The target is a carboxymuconolactone decarboxylase family protein from Actinomycetes, and the sequence shown may be just one domain of it.

Target sequence: MVDPVSNPDETTRNRSRQLVTLGMLAARGGCERELTVHAKAALTAGLTSEELLETALHSAVYCGFPRAMEFMFTIKKVLAEHELLSAS

The first template is a 92-residue minibinder: SESERERAEEIFERFQALLRPYIRALLRARGLPDDDERVDRLQEIILRYSDDMLEIIRDIEENGGEDDYAEAEDELFERFLRRYRREYRAAR

Co-folded model of the target and the binder:
């Protein structure tokens, strides 16, 4: 098992994989359930709400707005749920 | 935190602003006027009903399983246009 204190390469690789997964799901379209699962996994991997939202914003350039809207609003919903649980 | 929520909202507002050229393209493709007031009103409708967008996509997935996503996109935009016509047709 990798020592979490001293392995930034593993952390970077895991975060990059989550972003690639989200981008591919957004480009495919109709993947709200999968986007939800992987947005939560991205938060667990240490991606911030800002990073997720910026990724969704960027997707509008390449995926078109219908897919980008699905991605952005899915991210917003996941963040609201996460923050509600955190704010208790 | 409140600061994190404020930053997240700012990014979402930037996304909302990018809707304007998209709305213009949509209006032009349908042969409709693309004046600033109409674009502003459609932007407001899309933002007001953004939570409904995810519900619409779920509805399409449940009704036939795997309809073509392109059809779901067309249905989504047709619903926004219908809402626009209902809300602003009465005002002419």
């Amino acid at each position: 098992m990798v020592d979490p204190v001293s392995n930034p390469d593993e952390t970077t690789r895991n975060r990059s994989r989550q972003l690639v997964t989200l981008g591919m799901l957004a480009a495919r379209g109709g993947c709200e359930r999968e986007l939800t699962v992987h947005a939560k996994a991205a938060l667990t991997a240490g991606l911030t709400s800002e990073e997720l939202l910026e990724t969704a914003l960027h997707s509008a350039v390449y995926c078109g707005f219908p897919r980008a809207m699905e991605f952005m609003f899915t991210i917003k919903k996941v963040l609201a749920e996460h923050e509600l649980l955190s704010a208790s | 935190s409140e600061s994190e929520r404020e930053r997240a909202e700012e990014i979402f507002e930037r996304f909302q602003a990018l809707l304007r050229p998209y709305i213009r393209a949509l209006l032009r493709a349908r042969g409709l006027p693309d004046d600033d007031e109409r674009v502003d009103r459609l932007q407001e409708i899309i933002l007001r009903y953004s939570d409904d967008m995810l519900e619409i996509i779920r509805d399409i997935e449940e009704n036939g399983g795997e309809d073509d996503y392109a059809e779901a996109e067309d249905e989504l935009f047709e619903r926004f246009l219908r809402r626009y016509r209902r809300e602003y047709r009465a005002a002419r």

Structures and outcomes alike are computed: each result is a predicted shift in binding, not one observed in an experiment.

Q: What does F15I do, in the middle of the binder's first helix?

A: The mutation is predicted to be deleterious, so the template keeps F15. In the template, the binder's F15 sits among the target's L57, F65, A68, M69, M72 and F73, a largely greasy patch. With I15, the model no longer settles on a confident placement, so there are no new contacts to compare. A likely reason is that isoleucine, smaller and not aromatic, fills this broad patch less well.

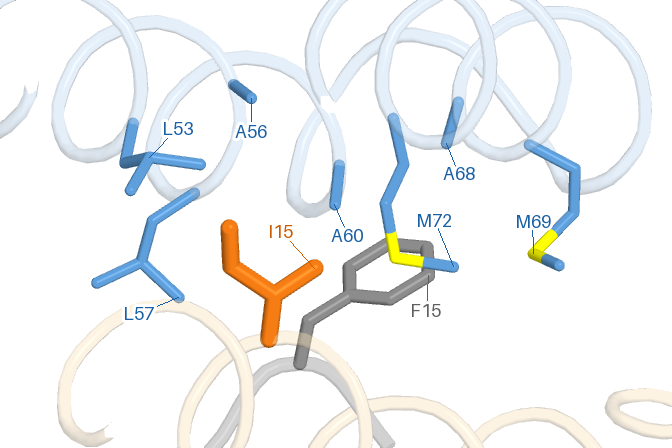
F15I, with the old side chain in gray, the new one in orange and target residues including L57, A68, M69 and M72 in blue. These views use one predicted model apiece and draw its polar contacts as dashes; the description keeps to bonds found in a majority of the models.

Q: What about A72L, on the binder's fourth helix?

A: This one is computed to be favorable, and L72 is carried forward into the template. The original A72 makes no lasting contact with the target. The new leucine packs against the target's P66. The gain probably comes from the larger nonpolar side chain, which reaches a nonpolar surface that alanine leaves uncovered.

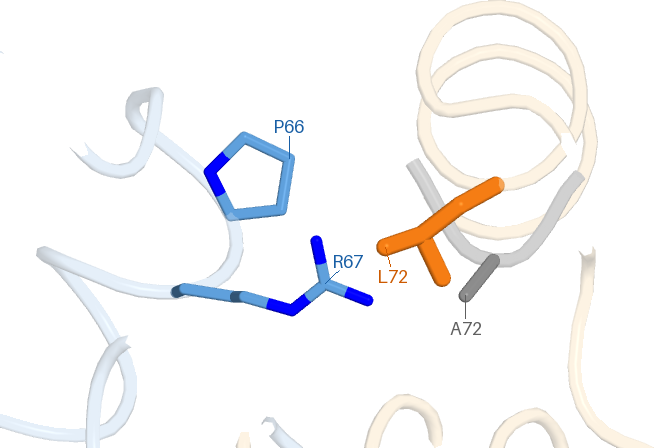
A72L near the target's P66 and R67, with the old binder laid onto the new pose.

Q: And Y22H, toward the end of the first helix?

A: The variant is predicted to be neutral, and the template keeps Y22. Tyrosine packs on the target's F65 here, and histidine does the same in its place. Histidine is smaller but still aromatic, which may be why the exchange costs little against an aromatic partner.

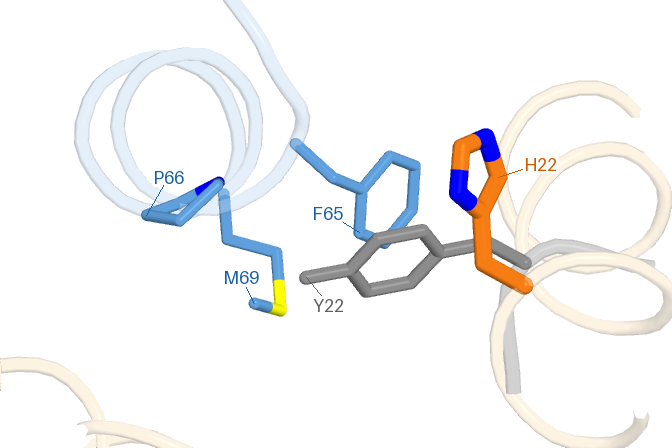
Y22H beside the target's F65, P66 and M69.

Q: How does the design respond to R7L, near the start of the first helix?

A: Binding is predicted to suffer badly: the mutation is strongly deleterious, and R7 stays. The binder's R7 forms a salt bridge with the target's E50. L7 still rests against E50, but it has no charge to offer. Losing the attraction between opposite charges, and leaving a glutamate facing a greasy side chain, is the probable cause.

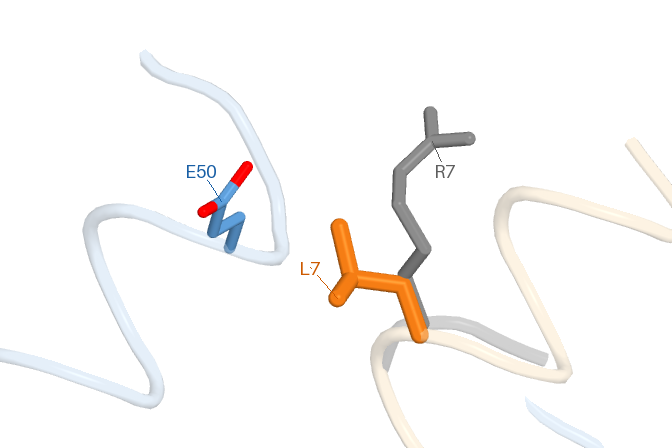
R7L next to the target's E50.

Q: What if E4A/F15D/E61P go in together, two on the first helix and one on the third?

A: The combination is computed to be highly unfavorable, and none of it is kept. In the template, E4 hydrogen-bonds to the target's S49, and F15 sits in its greasy patch. E61 packs on the target's G29 and G30 and pairs with its R67. The variant has no confidently modelled interface, so its contacts cannot be read. A charge at position 15 and a helix-breaking proline at 61 are both plausible culprits, but the trial cannot separate them.

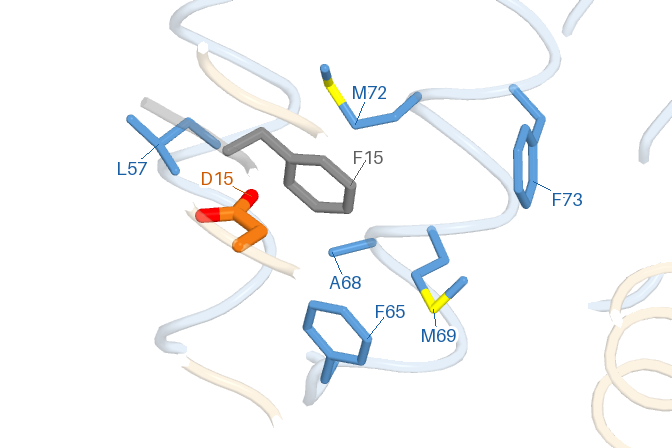
F15D among the target's L57, F65, A68, M69, M72 and F73.

Q: What do S50F/I57Y/E73I do, with two mutations on the third helix and one on the fourth?

A: Together they are predicted to be strongly deleterious, so the template is unchanged. The original S50 packs on the target's F73, I57 on its E70 and E73 on its P66. Once again, the variant gives no pose that can be trusted. Two of the three mutations bring in much bulkier side chains, so crowding is a reasonable guess, though no single change can be blamed.

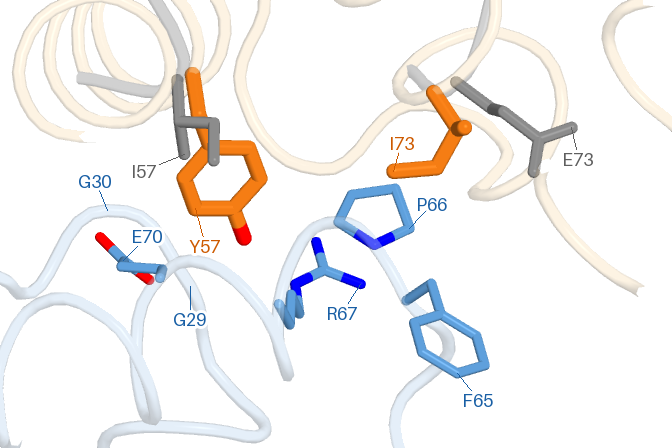
I57Y and E73I near the target's P66, R67 and E70, with the variant laid onto the earlier design's pose.

Q: What happens on R5E, a charge reversal near the start of the first helix?

A: A large loss is predicted, and R5 remains. The arginine's side chain hydrogen-bonds to the backbone of the target's E83 and packs on its L84. E5 holds no lasting contact with the target, and the binder's neighboring E9 also lets go of the target's L85. The likely problem is charge: the mutation puts a negative side chain close to the target's acidic E83.

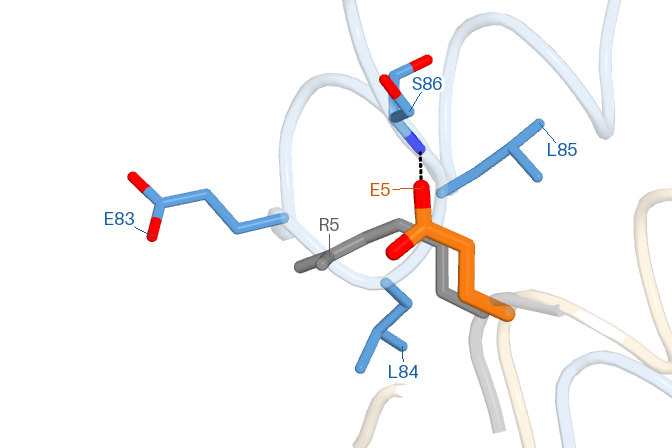
R5E near the target's E83, L84, L85 and S86.

Q: Does L18F, further along the first helix, change anything?

A: Little, according to the model: the mutation is predicted to be neutral, and L18 stays. Leucine packs on the target's L57 and F65. Phenylalanine keeps both and adds A60, while the binder's F15 gives up its own contact with F65. The new contact and the lost one may roughly cancel, since both side chains at position 18 are nonpolar and suit the same surface.

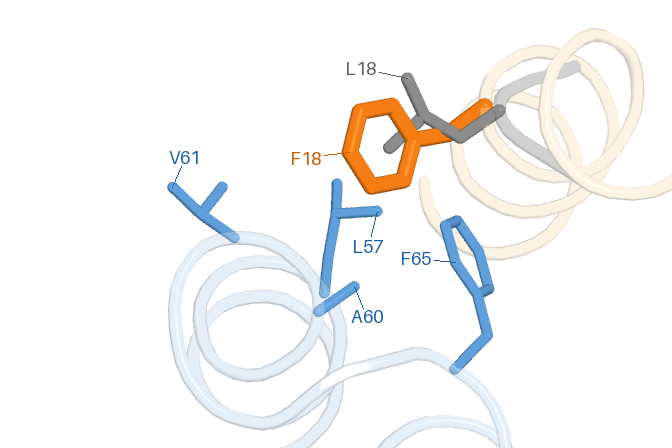
L18F near the target's L57, A60, V61 and F65.

Q: How about L47V, on the binder's short second helix?

A: This variant is computed to be favorable, and V47 joins L72 in the template. The contacts alone would not suggest it. L47 packs on the target's F73, whereas the smaller V47 has no steady contact with the target. Elsewhere, the binder's F15 picks up packing on the target's A68, but that is a thin basis for the whole gain, and the cause remains open.

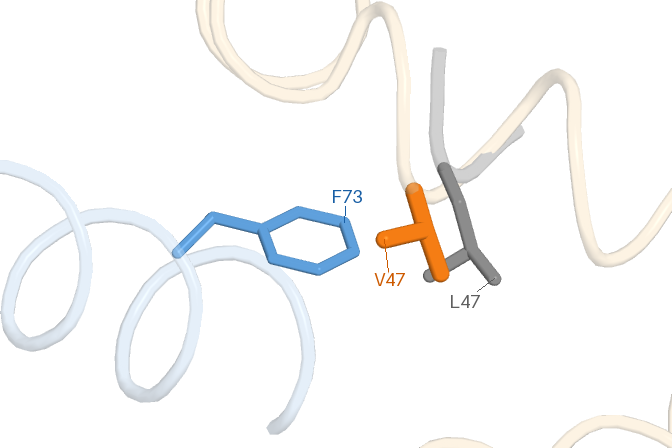
L47V beside the target's F73.

Q: What comes of F15Y/I46V/L54M, spread over the first three helices?

A: The set is predicted to be strongly deleterious, and all three original residues stay. F15 fills its usual patch, I46 packs on the target's F73, and L54 packs on E32, E70 and F73. The variant's interface is not modelled with confidence. F15Y adds a polar hydroxyl to a mostly greasy site, which may hurt, but the other two mutations could share the blame.

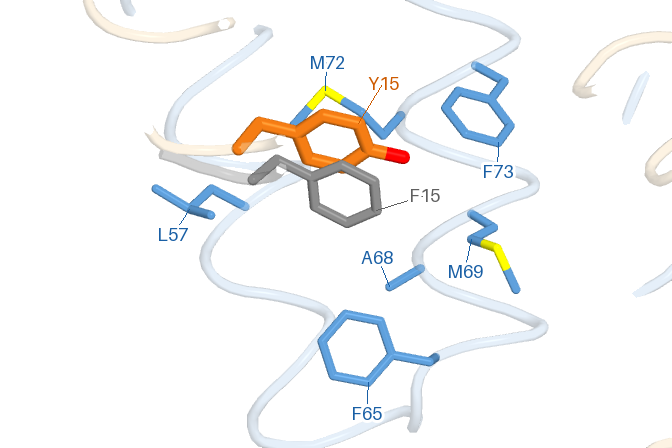
F15Y among the target's L57, F65, M69, M72 and F73, with the variant laid onto the earlier design's pose.

Q: And I46K on its own, on the second helix?

A: It is computed to be highly unfavorable, so I46 is retained. Isoleucine packs on the target's F73, while the lysine only grazes it. The inference is simple: a long, charged side chain is a poor substitute for a nonpolar one against a phenylalanine.

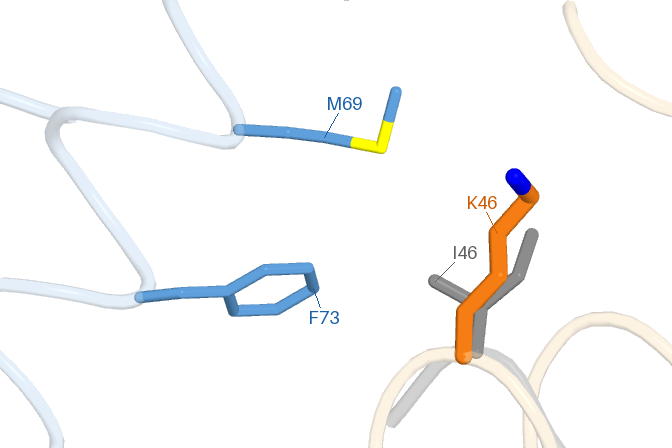
I46K near the target's M69 and F73.

Q: What do I11V/Y22H/I57L do, with two mutations on the first helix and one on the third?

A: The trio is predicted to be deleterious, and the template stays as it was. V11 still packs on the target's L53 and E54 but loses E50. H22 keeps F65 and loses M69. L57 holds on to the target's E70, as I57 does, and the binder's A8 gains contact with S49. The smaller valine may give up useful packing, but the mutations arrive together. Y22H was neutral alone in an earlier template, which makes it a weaker suspect without clearing it.

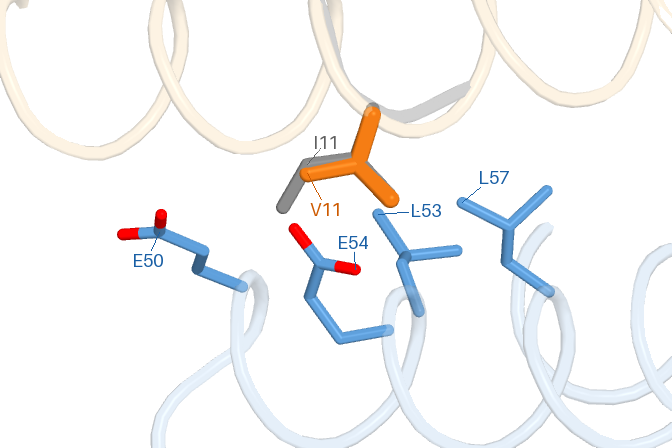
I11V near the target's E50, L53, E54 and L57.

Q: What about R14K/I57T/R58F, on the first and third helices?

A: Deleterious again, by prediction, and none of the three is carried forward. The binder's R14 has a salt bridge with the target's E54 and packs on L57; K14 keeps only the packing. T57 hardly meets E70. R58 gives up its salt bridge with E32, and F58 packs on the target's R33 instead. The binder's E9 also loses L85. Two lost charge pairs offer a sensible explanation, though the share of each mutation is unknown.

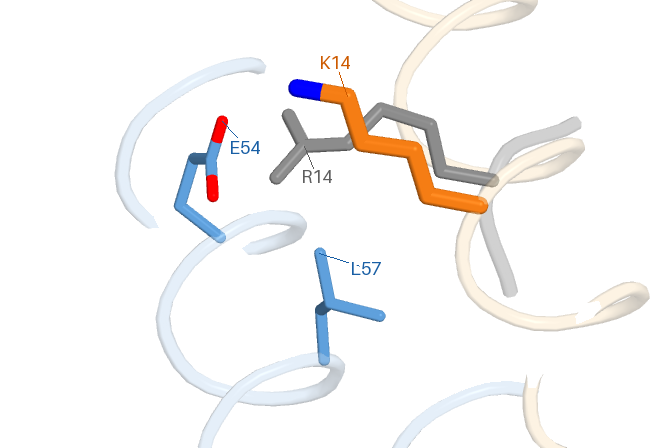
R14K beside the target's E54 and L57.

Q: Is Y69A, on the fourth helix, any different?

A: It is predicted to be neutral, and Y69 stays in the template. That is surprising from the contacts. The tyrosine packs on the target's G64 and P66, and its side chain hydrogen-bonds to the backbone of F65. A69 makes only slight contact with R67. The modelled contacts do not explain why losing so much costs so little.

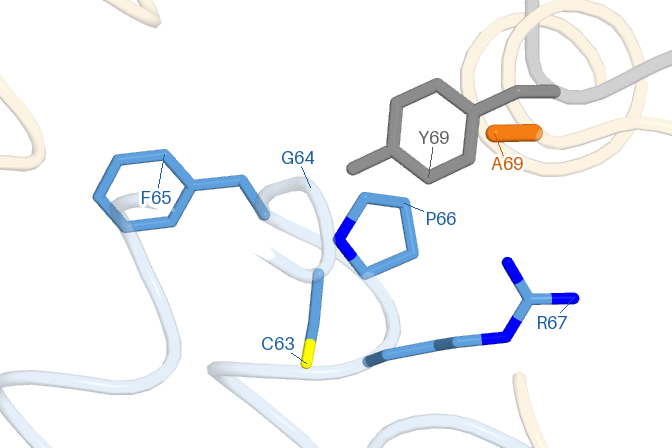
Y69A near the target's G64, F65, P66 and R67.

Q: What do F12L/Y22H/R86E do, with two mutations on the first helix and one at the far end of the fourth?

A: The combination is computed to be favorable, and all three mutations enter the template. F12 packs on the target's M72, F73 and K76; L12 keeps M72 and K76 and trades F73 for L85. H22 retains F65 but not M69. Position 86 has no steady target contact before or after. The binder's S50 gains a hydrogen bond to the target's K76, which may help. The trial does not show which mutation earns the gain.

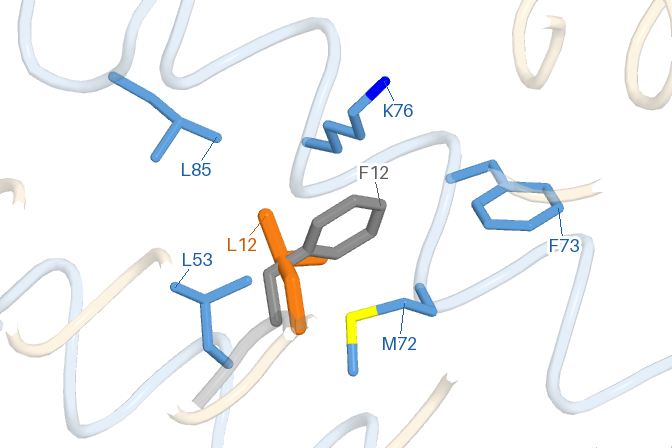
F12L near the target's M72, F73, K76 and L85.

Q: And M53Y, on the third helix?

A: The mutation is predicted to be strongly deleterious, so M53 stays. Y53 actually packs on both the target's M69 and F73, where M53 packs on F73 alone, and the binder's Y69 gains R67. Yet L12 loses K76, F15 loses F73 and L18 loses F65. A plausible reading is that the bulkier tyrosine disturbs its neighbors' packing.

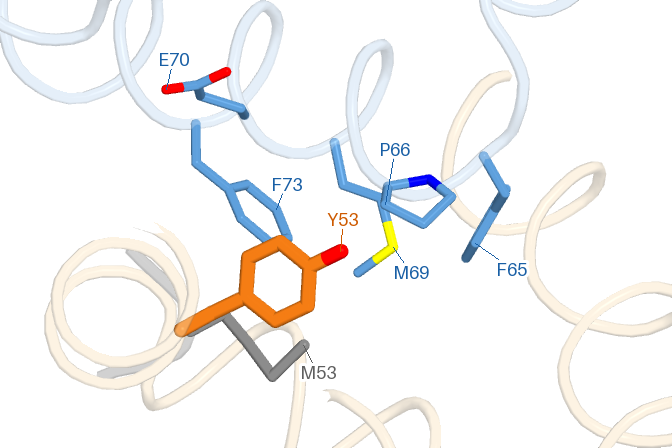
M53Y near the target's M69, E70 and F73.

Q: Which design comes out on top?

A: The template carrying F12L/Y22H/L47V/A72L/R86E is the overall best, with a large predicted improvement over the starting design and a confidently modelled interface.

Final sequence: SESERERAEEILERFQALLRPHIRALLRARGLPDDDERVDRLQEIIVRYSDDMLEIIRDIEENGGEDDYAELEDELFERFLRRYREEYRAAR

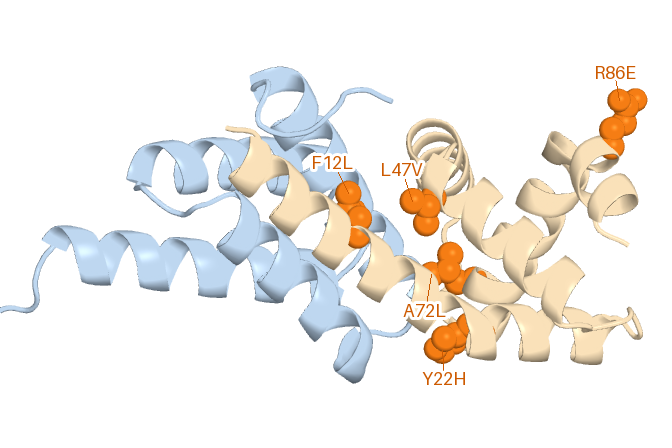
The whole final complex, with the target in pale blue, the binder in pale orange and the side chains that differ from the start as orange spheres.

Q: So what does this target want from a binder?

A: The predictions favor a greasy core framed by positive charge. At the core, position 15 does best as phenylalanine: isoleucine is worse alone, and aspartate and tyrosine fail in combinations. Position 46 needs a nonpolar side chain against the target's F73, and lysine there is costly. M53 is best left alone, since tyrosine is harmful despite its added contact.

Around that core, the target's acidic residues call for arginines. R7 opposite E50 and R5 beside E83 each have strong support from single mutations. R14 opposite E54 and R58 opposite E32 look useful too, but were only changed in company. The same caution applies to I57, where every replacement tried came with others and the set lost.

Some positions are more forgiving. Position 18 accepts leucine or phenylalanine, position 22 accepts tyrosine or histidine, and Y69 can shrink to alanine at little predicted cost. Leucine at 72 is a clear predicted gain over P66, and valine at 47 helps for reasons the contacts do not show. The main things to avoid are negative charge near E83, uncharged side chains opposite E50, and charge or unneeded bulk facing F73.